An exposed β-strand edge poses a double chemical problem: its backbone needs hydrogen-bond partners, while the nonpolar sheet face beside it needs cover from water. The target, a YadA-like family protein from Paraburkholderia sediminicola, presents such a site.

Target sequence: MVTRLQLALWAERQITNVADGTAPTDAVNVRQLNGAINSVRDDMQKYRRDASAGTASAIAMANLPQAVLPGEKVVALAAGNYGGQSAMAVGLSVATQKWMVKGSVTTGVSGHGSVGAGAGAGVGYRW

Starting minibinder: SELDLVELFEELADALARSGGDPEEFLQELREISEDYPPVAEFADAFEARFRRMADDDDDDPNFVAVVLRFS

Computed backbone of the complex, before any changes:
Amino acid sequence: MVTRLQLALWAERQITNVADGTAPTDAVNVRQLNGAINSVRDDMQKYRRDASAGTASAIAMANLPQAVLPGEKVVALAAGNYGGQSAMAVGLSVATQKWMVKGSVTTGVSGHGSVGAGAGAGVGYRW
Amino acid sequence: SELDLVELFEELADALARSGGDPEEFLQELREISEDYPPVAEFADAFEARFRRMADDDDDDPNFVAVVLRFS
Repeated sequence: MVTRLQLALWAERQITNVADGTAPTDAVNVRQLNGAINSVRDDMQKYRRDASAGTASAIAMANLPQAVLPGEKVVALAAGNYGGQSAMAVGLSVATQKWMVKGSVTTGVSGHGSVGAGAGAGVGYRW
Repeated sequence: SELDLVELFEELADALARSGGDPEEFLQELREISEDYPPVAEFADAFEARFRRMADDDDDDPNFVAVVLRFS
């Protein structure tokens, strides 16, 4: 059984009226902590969008049609979407009786701009 | 010819780079390229229609659109 006096002795106290810390040994206040957490969350969201745009680029390249029949030459366009991010790809391919060759380029877009260019190439042999 | 095909690919790759992957900017570049390569106009139209349907999808699932311009 805990008395009311015992509960009062264990009551929590707040440290109030704390100015923003500026020196390395200063205390931080709640608004500084919340500001830092929000900054990290914004960075994490940026990284997530950039990764999603990169995935969209891979999807776009994976869906480029290619030359299959001997003598075919193909220029192809594709777009992809992943996690609300978009990407585009362009491919060039040629096929012979035994060989198939493809080259491609891609660019993805995150919500804050282009994620940059990518490229790919492939060679196939059939018997 | 094969030279014309490589030139088309280079134009498309340059357009992709200039647009920074922005679908609206890329579509505008496709329209300009079609002035020198008329068959591109039909594929630009097909690509736009398919891309518009993809963009209107409320689902976050992975999605794609592809079109081809073939020479032999």

The 72-residue binder pairs a strand (residues 62–71) with target Lys73 through Asn81 and lays three helices against the sheet. All structures and changes in binding here come from computation, not measurement. Each mutant is built on and compared with the working design, the best so far. Residues are the binder's unless marked as the target's.

How does p.Glu2Tyr + p.Asp22Phe fare? Both sit in loops: Glu2 forms a salt bridge with target Lys73, and Asp22 grazes target Val109.

Result: The mutant scores below the working design. Its position on the target is uncertain, though giving up the charge pair may contribute.

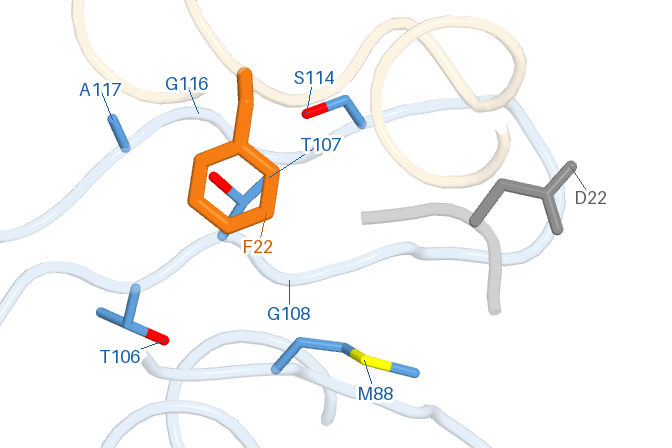
p.Asp22Phe is overlaid on the earlier pose, old side chain gray and new orange, with target residues including Met88 and Thr107 in blue. These views use one predicted model apiece and draw its polar contacts as dashes; the discussion ignores those that don't recur across predictions.

What follows from p.Leu5Phe + p.Leu8Met + p.Asn63Gly + p.Ser72Ala? In helix 1, Leu5 contacts target Lys73, Val75 and Leu92, and Leu8 skims target Val75. Asn63 pairs with target Asn81, while terminal Ser72 brushes target Gly71.

Result: It is inferior by the score, with no reliable binding geometry. Phenylalanine may crowd position 5, or glycine may loosen the strand.

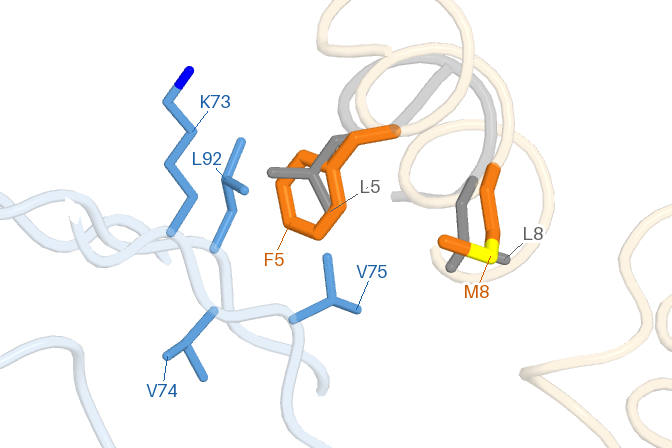
p.Leu5Phe + p.Leu8Met is overlaid near target Lys73, Val75 and Leu92.

What about p.Leu8Ile + p.Phe9Leu + p.Asn63Ser + p.Val65Tyr? Leu8 grazes target Val75, and neighbouring Phe9 covers target Val90, Gly91 and Leu92. Asn63 and Val65 pair with target Asn81 and Ala79.

Result: This mutant scores below the working design and cannot be placed confidently. Losing the broad Phe9 ring is one possible cause.

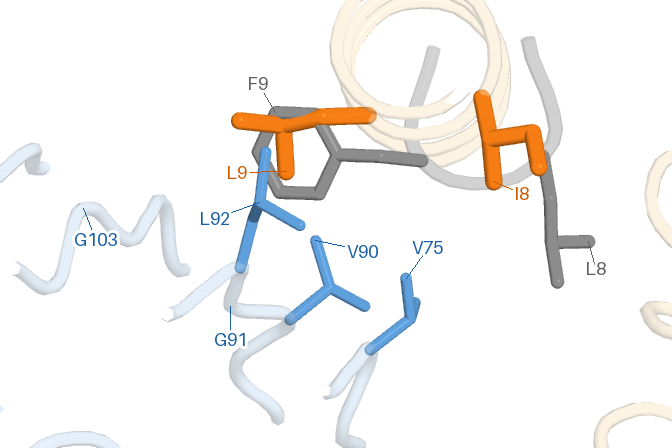
p.Phe9Leu + p.Leu8Ile appears with target Val75, Val90 and Leu92.

How does p.Leu8Ile + p.Phe64Asp + p.Arg70Leu + p.Ser72Lys compare? Phe64 rests against Asn63 of the target's helix, and Arg70 forms a salt bridge with target Glu72. Leu8 and Ser72 make only glancing contact.

Result: By the score it is inferior, and its placement is unresolved. Removing both an aromatic contact and a charge pair may be costly.

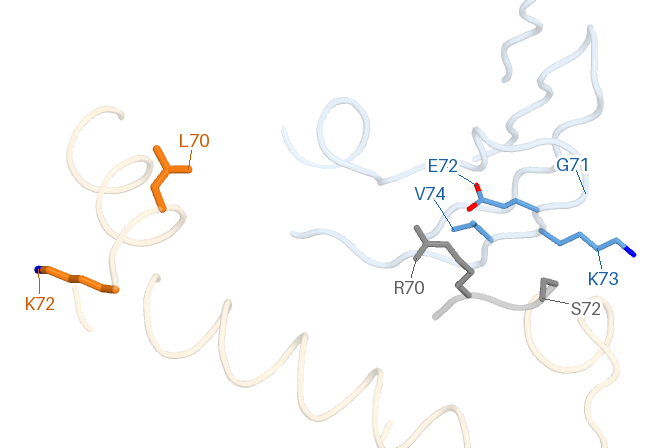
p.Arg70Leu + p.Ser72Lys is overlaid beside target Glu72 and Lys73.

What does p.Pro23Ser + p.Phe47Lys + p.Asn63Leu + p.Val67Tyr do? Pro23 in helix 2 skims target Met88, and Phe47 in helix 3 covers target Ala79 and Met88. Asn63 and Val67 pair with target Asn81 and Leu77.

Result: It scores below the working design, without a dependable pose. Lysine would put charge on a nonpolar patch, a plausible penalty.

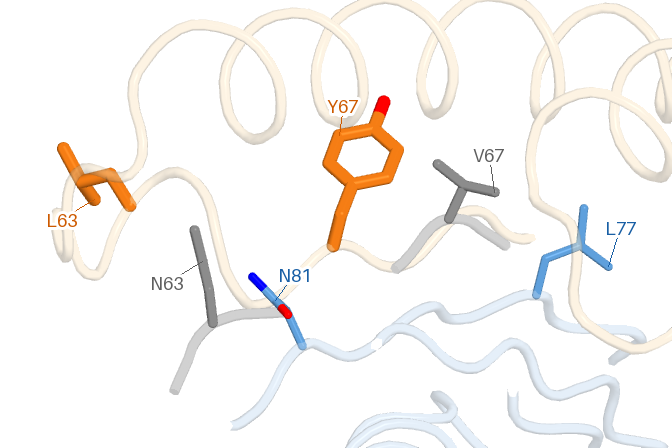
p.Val67Tyr + p.Asn63Leu is overlaid near target Leu77 and Asn81.

Where does p.Leu16Lys + p.Asp22Pro + p.Val68Leu + p.Ser72Asp land? Leu16 in helix 1 nestles among target Met88, Val90 and Val105 through Thr107. Val68 meets target Pro65, while Asp22 and Ser72 are peripheral.

Result: The mutant is inferior by the score. No clear complex emerges, but burying lysine at position 16 is probably unfavorable.

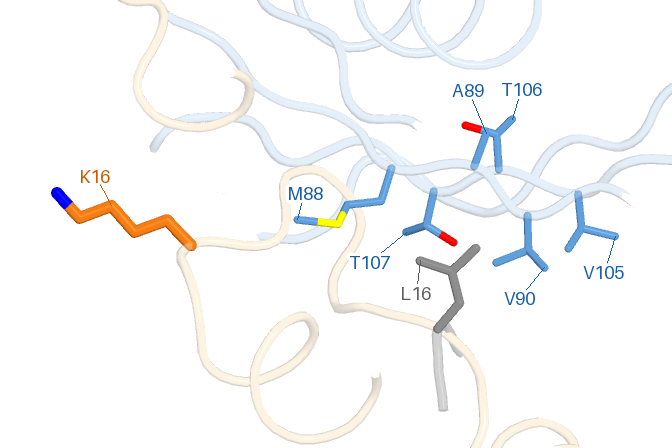
p.Leu16Lys is overlaid among target Met88, Val90 and Val105.

What happens with p.Glu2Lys + p.Gly21Tyr + p.Phe64Asn + p.Val67Ile? Glu2, Phe64 and Val67 engage target Lys73, Asn63 and Leu77, respectively. Loop residue Gly21 brushes target Met88, Thr107 and Val109.

Result: It scores below the working design, with uncertain geometry. Repulsion from target Lys73 or loss of the Phe64 ring could contribute.

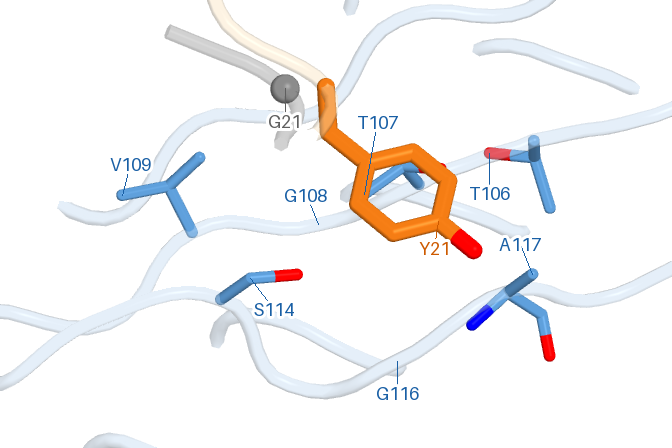
p.Gly21Tyr is overlaid beside target Thr107 and Val109.

How does p.Glu2Met + p.Leu12Glu + p.Asp60Thr + p.Leu69Ile fare? Glu2 bridges to target Lys73, Leu12 in helix 1 touches target Val90, and Leu69 pairs with target Val75. Loop residue Asp60 has no steady partner.

Result: The combination is inferior by the score and lacks a trustworthy pose. A carboxylate at position 12 probably suits the nonpolar face poorly.

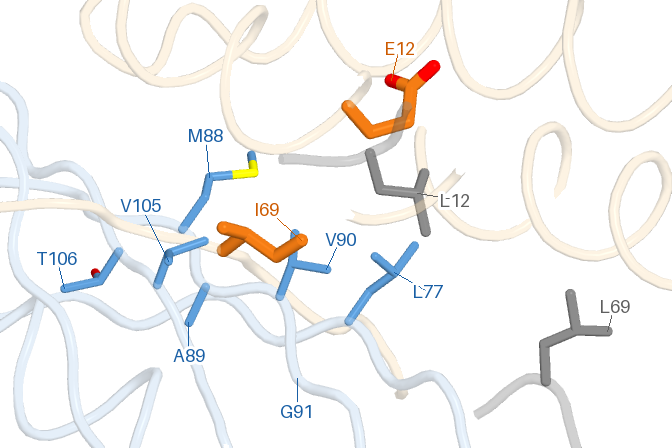
p.Leu69Ile + p.Leu12Glu is overlaid near target Leu77 and Val90.

What about p.Leu5Ala + p.Pro62Gly? Leu5 lies against target Lys73, Val75 and Leu92. Pro62, at the strand's start, grazes target Ile59, Asn81 and Tyr82.

Result: The mutant scores far above the working design, and both edits are carried forward. Gly62 makes a backbone hydrogen bond with target Asn81, plausibly because glycine has the amide hydrogen and flexibility that proline lacks. Ala5 hardly reaches the target, yet Leu8 and Phe71 now settle against target Val75, perhaps using the vacated space. Neither edit can be credited alone.

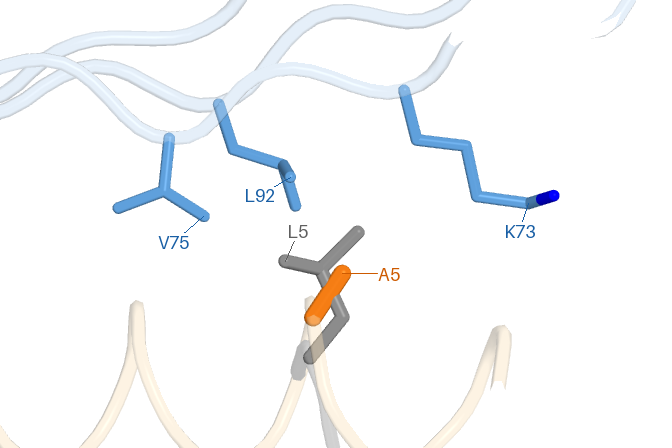
p.Leu5Ala appears with target Lys73, Val75 and Leu92.

What follows from p.Gly21Val + p.Gly62Ile? Gly21 skims target Met88, Thr107 and Val109, and Gly62 bonds to target Asn81.

Result: It is far inferior by the score, with no reliable placement. β-branched side chains may resist backbone shapes that these glycines allow.

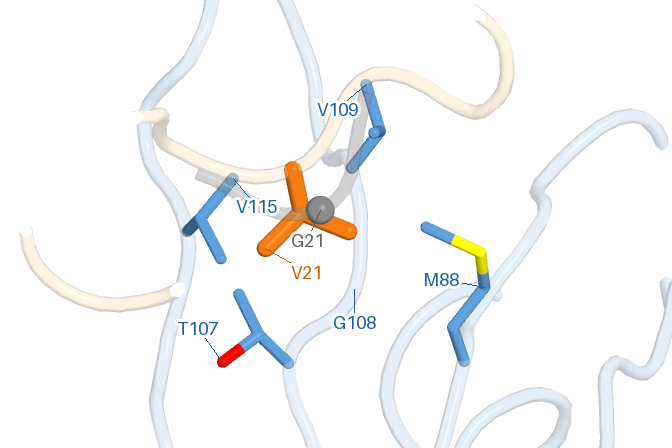
p.Gly21Val is overlaid near target Met88, Thr107 and Val109.

How does p.Ala13Val + p.Phe47Tyr compare? Ala13 in helix 1 brushes target Val105, while Phe47 spans target Leu77, Ala78, Ala79 and Met88.

Result: This mutant scores below the working design. Val13 gains firmer contact with target Val105, but Tyr47 keeps only target Ala79 and Met88, and Leu16, Leu30 and Phe43 also lose contacts. The added hydroxyl may unsettle the helices on the sheet.

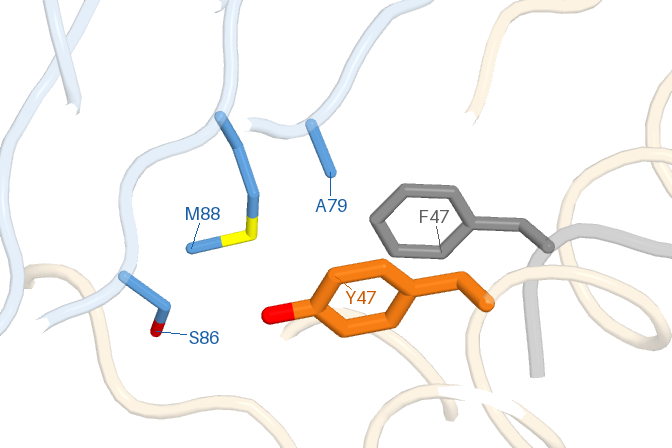
p.Phe47Tyr appears near target Ala79, Ser86 and Met88, with the old binder overlaid.

What does p.Phe9Arg + p.Phe43Thr + p.Phe47Val + p.Val67Ile do? Phe9 covers target Val90 through Leu92. Phe43 and Phe47 in helix 3 join Val67 around target Leu77.

Result: It scores far below the working design, and its pose is doubtful. Removing three rings probably strips away much of the nonpolar cover.

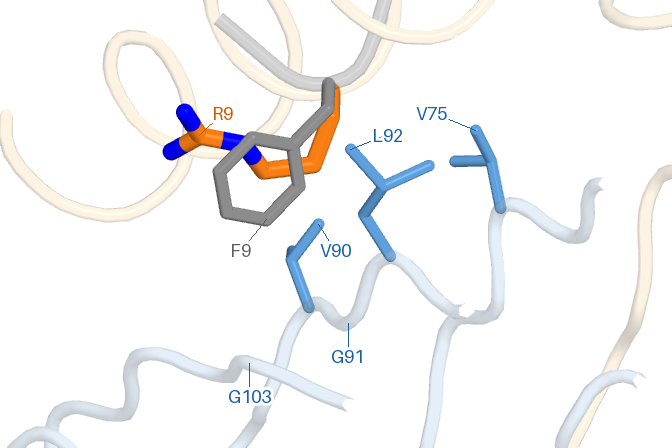
p.Phe9Arg appears with target Val90, Gly91 and Leu92.

Where does p.Phe9Trp + p.Leu16Phe land? Phe9 lies over target Gly91 and its neighbours, and Leu16 sits among target Met88, Val90 and Val105.

Result: By the score it is far inferior. No convincing complex is predicted, and one or both larger side chains may simply not fit.

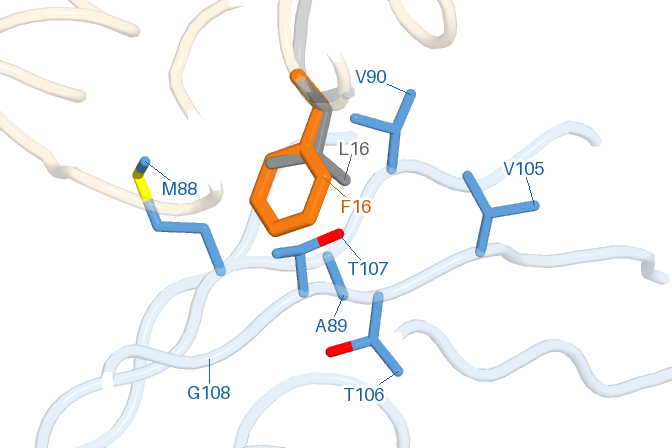
p.Leu16Phe is overlaid among target Met88, Val90 and Val105.

What happens with p.Leu30Phe + p.Asp60Tyr + p.Ala66Glu + p.Phe71Tyr? Leu30 in helix 2 touches target Leu77, and Asp60 now meets target Asn81. Ala66 fits against target Pro65 and Ala78, and Phe71 against target Lys73 and Val75.

Result: The mutant scores far below the working design and has no settled pose. Glutamate in alanine's small nonpolar niche is one suspect.

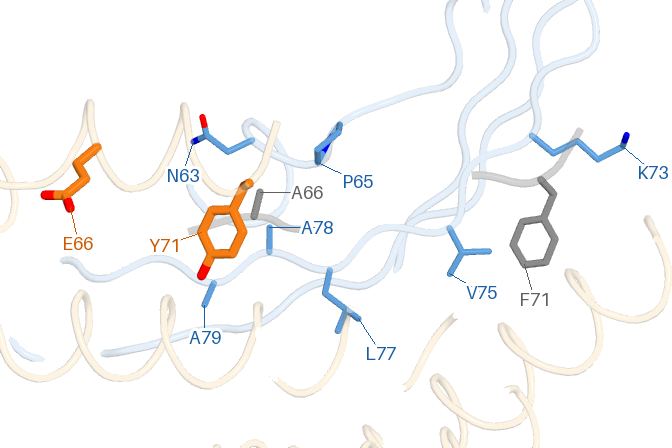
p.Phe71Tyr + p.Ala66Glu is overlaid near target Pro65, Val75 and Ala78.

What about p.Ala5Val + p.Phe43Ile + p.Phe51Asp + p.Val67Ala? Ala5 grazes target Val75 and Leu92, Phe43 and Val67 share target Leu77, and Phe51 in helix 3 covers target Ala79.

Result: It is far inferior by the score. Val5 reaches target Lys73 and Leu92, but Asp51 has no steady contact and Ala67 keeps only backbone pairing. Phe47 and Met54 also leave target Ala79, suggesting that helix 3 sits less well.

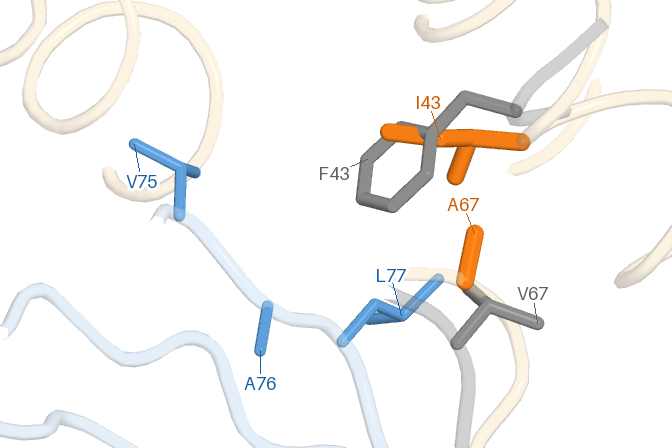
p.Val67Ala + p.Phe43Ile appears with target Val75, Ala76 and Leu77.

How does p.Asp22Leu + p.Gly62Arg fare? Asp22 brushes target Met88 and Val109, and Gly62 pairs with target Asn81.

Result: This pair scores far below the working design. Neither new residue holds a steady contact, and Leu16, Leu30 and Phe47 lose some packing. The missing backbone bond again suggests a preference for glycine at position 62.

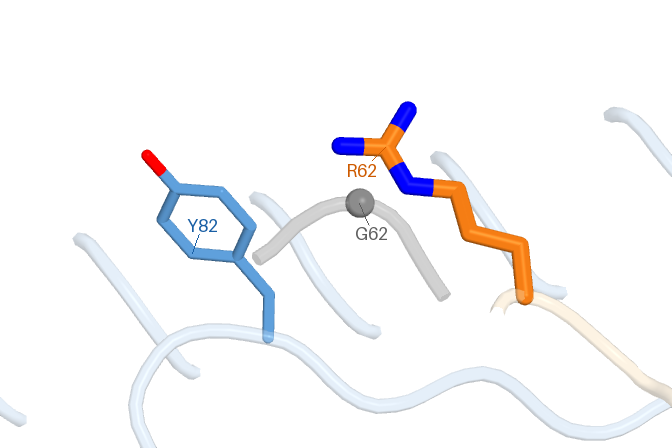
p.Gly62Arg appears near target Tyr82, with the old binder overlaid.

What follows from p.Asn63Ser + p.Val65Phe + p.Val68Ala + p.Leu69Tyr? Asn63, Val65 and Leu69 pair with target Asn81, Ala79 and Val75, while Val68 touches target Pro65 and Val74.

Result: The mutant is superior by the score, and all four edits join the working design. Backbone pairing persists, Ser63 adds a hydrogen bond to target Asn81, and Ala68 retains target Pro65. Leu12, Met54 and Phe64 gain contact with target Leu77, Gly80 and Ile59, respectively. The benefit may reflect a closer overall fit, since no edit is isolated and Ser63 also appears in an inferior mutant.

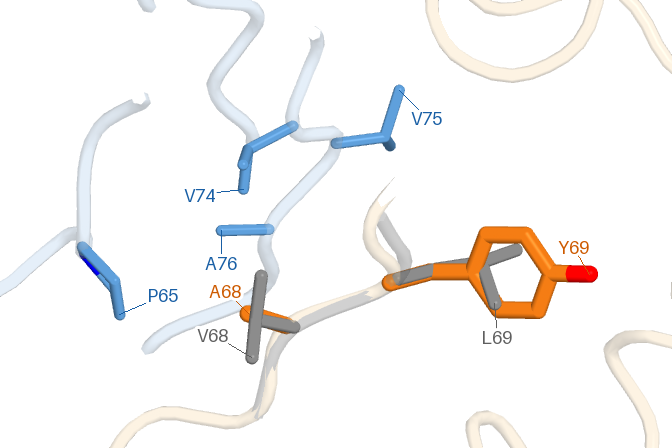
p.Val68Ala + p.Leu69Tyr appears with target Pro65, Val74 and Val75.

What does p.Phe47Tyr + p.Ala55Val do? Phe47 spans target Leu77 through Ala79 and Met88. Ala55, further along helix 3, has no steady partner.

Result: It scores far below the working design. Val55 stays unengaged, Tyr47 again loses target Leu77 and Ala78, and Leu30, Phe43 and Phe51 shed contacts. The repeated pattern points to the hydroxyl, although tyrosine is never tested alone.

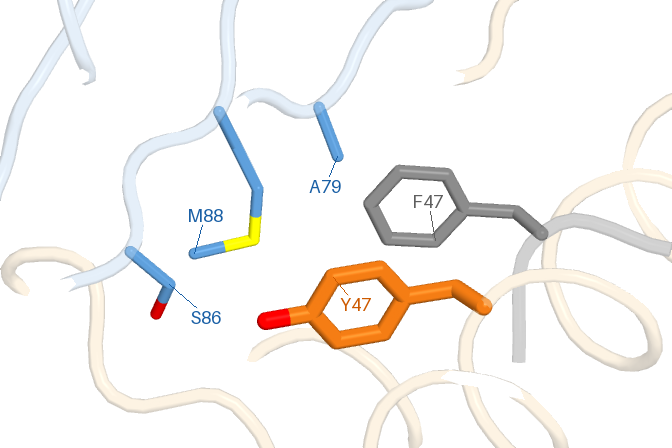
p.Phe47Tyr appears beside target Ala79, Ser86 and Met88, with the old binder overlaid.

How does p.Leu12Phe + p.Gly21Leu + p.Asp60Asn + p.Phe65Tyr compare? Leu12 contacts target Leu77 and Val90, and Phe65 rests on target Ala79. Gly21 and Asp60 skim target Thr107 and Asn81.

Result: The mutant is inferior by the score. Phe12 adds target Val75, Leu21 reaches target Gly113 and Val115, and Asn60 settles on target Asn81. However, Tyr65 keeps only backbone pairing, Leu16 leaves target Val90, and Phe26 leaves target Leu77. These central losses may outweigh the gains.

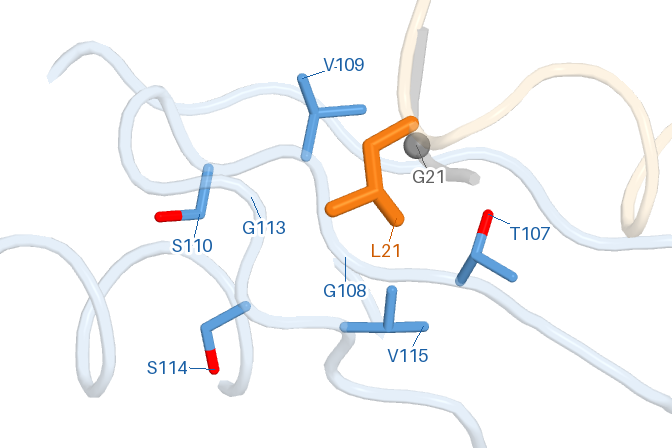
p.Gly21Leu appears with target Thr107, Gly113 and Val115.

The best design overall carries p.Leu5Ala + p.Pro62Gly + p.Asn63Ser + p.Val65Phe + p.Val68Ala + p.Leu69Tyr. It scores far above the start, and its interface is confidently predicted.

Final sequence: SELDAVELFEELADALARSGGDPEEFLQELREISEDYPPVAEFADAFEARFRRMADDDDDDGSFFAVAYRFS

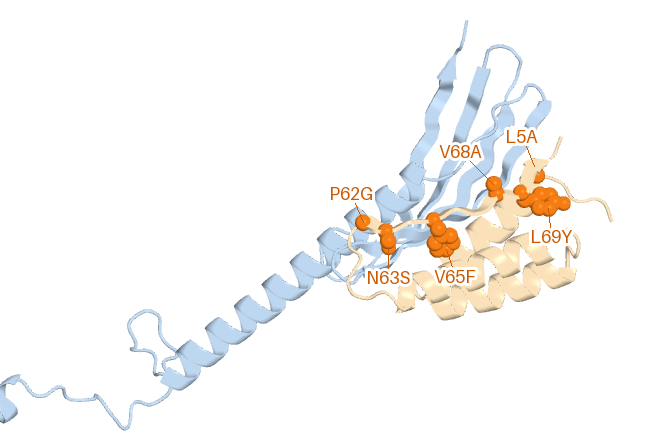
The final complex shows the target in pale blue, the binder in pale orange and the changed side chains as orange spheres.

The predictions favor a binder strand paired along target Lys73 through Asn81, with flexible Gly62 and hydrogen-bonding Ser63 at one end and Arg70 opposite target Glu72 near the other. Small Ala66 and Ala68 face target Pro65, while phenylalanines at 64, 65 and 71 cover nearby surface. On the helices, the favored pattern is a small residue at 5, leucine at 8, 12, 16 and 30, and phenylalanine at 9, 26, 43, 47 and 51.

Because every mutant combines edits, individual preferences remain inferences. With that caution, the predictions argue against charge on the nonpolar face, tyrosine at 47 or 65, enlarging 9 and 16 together, and bulky replacements for Gly21 or Gly62.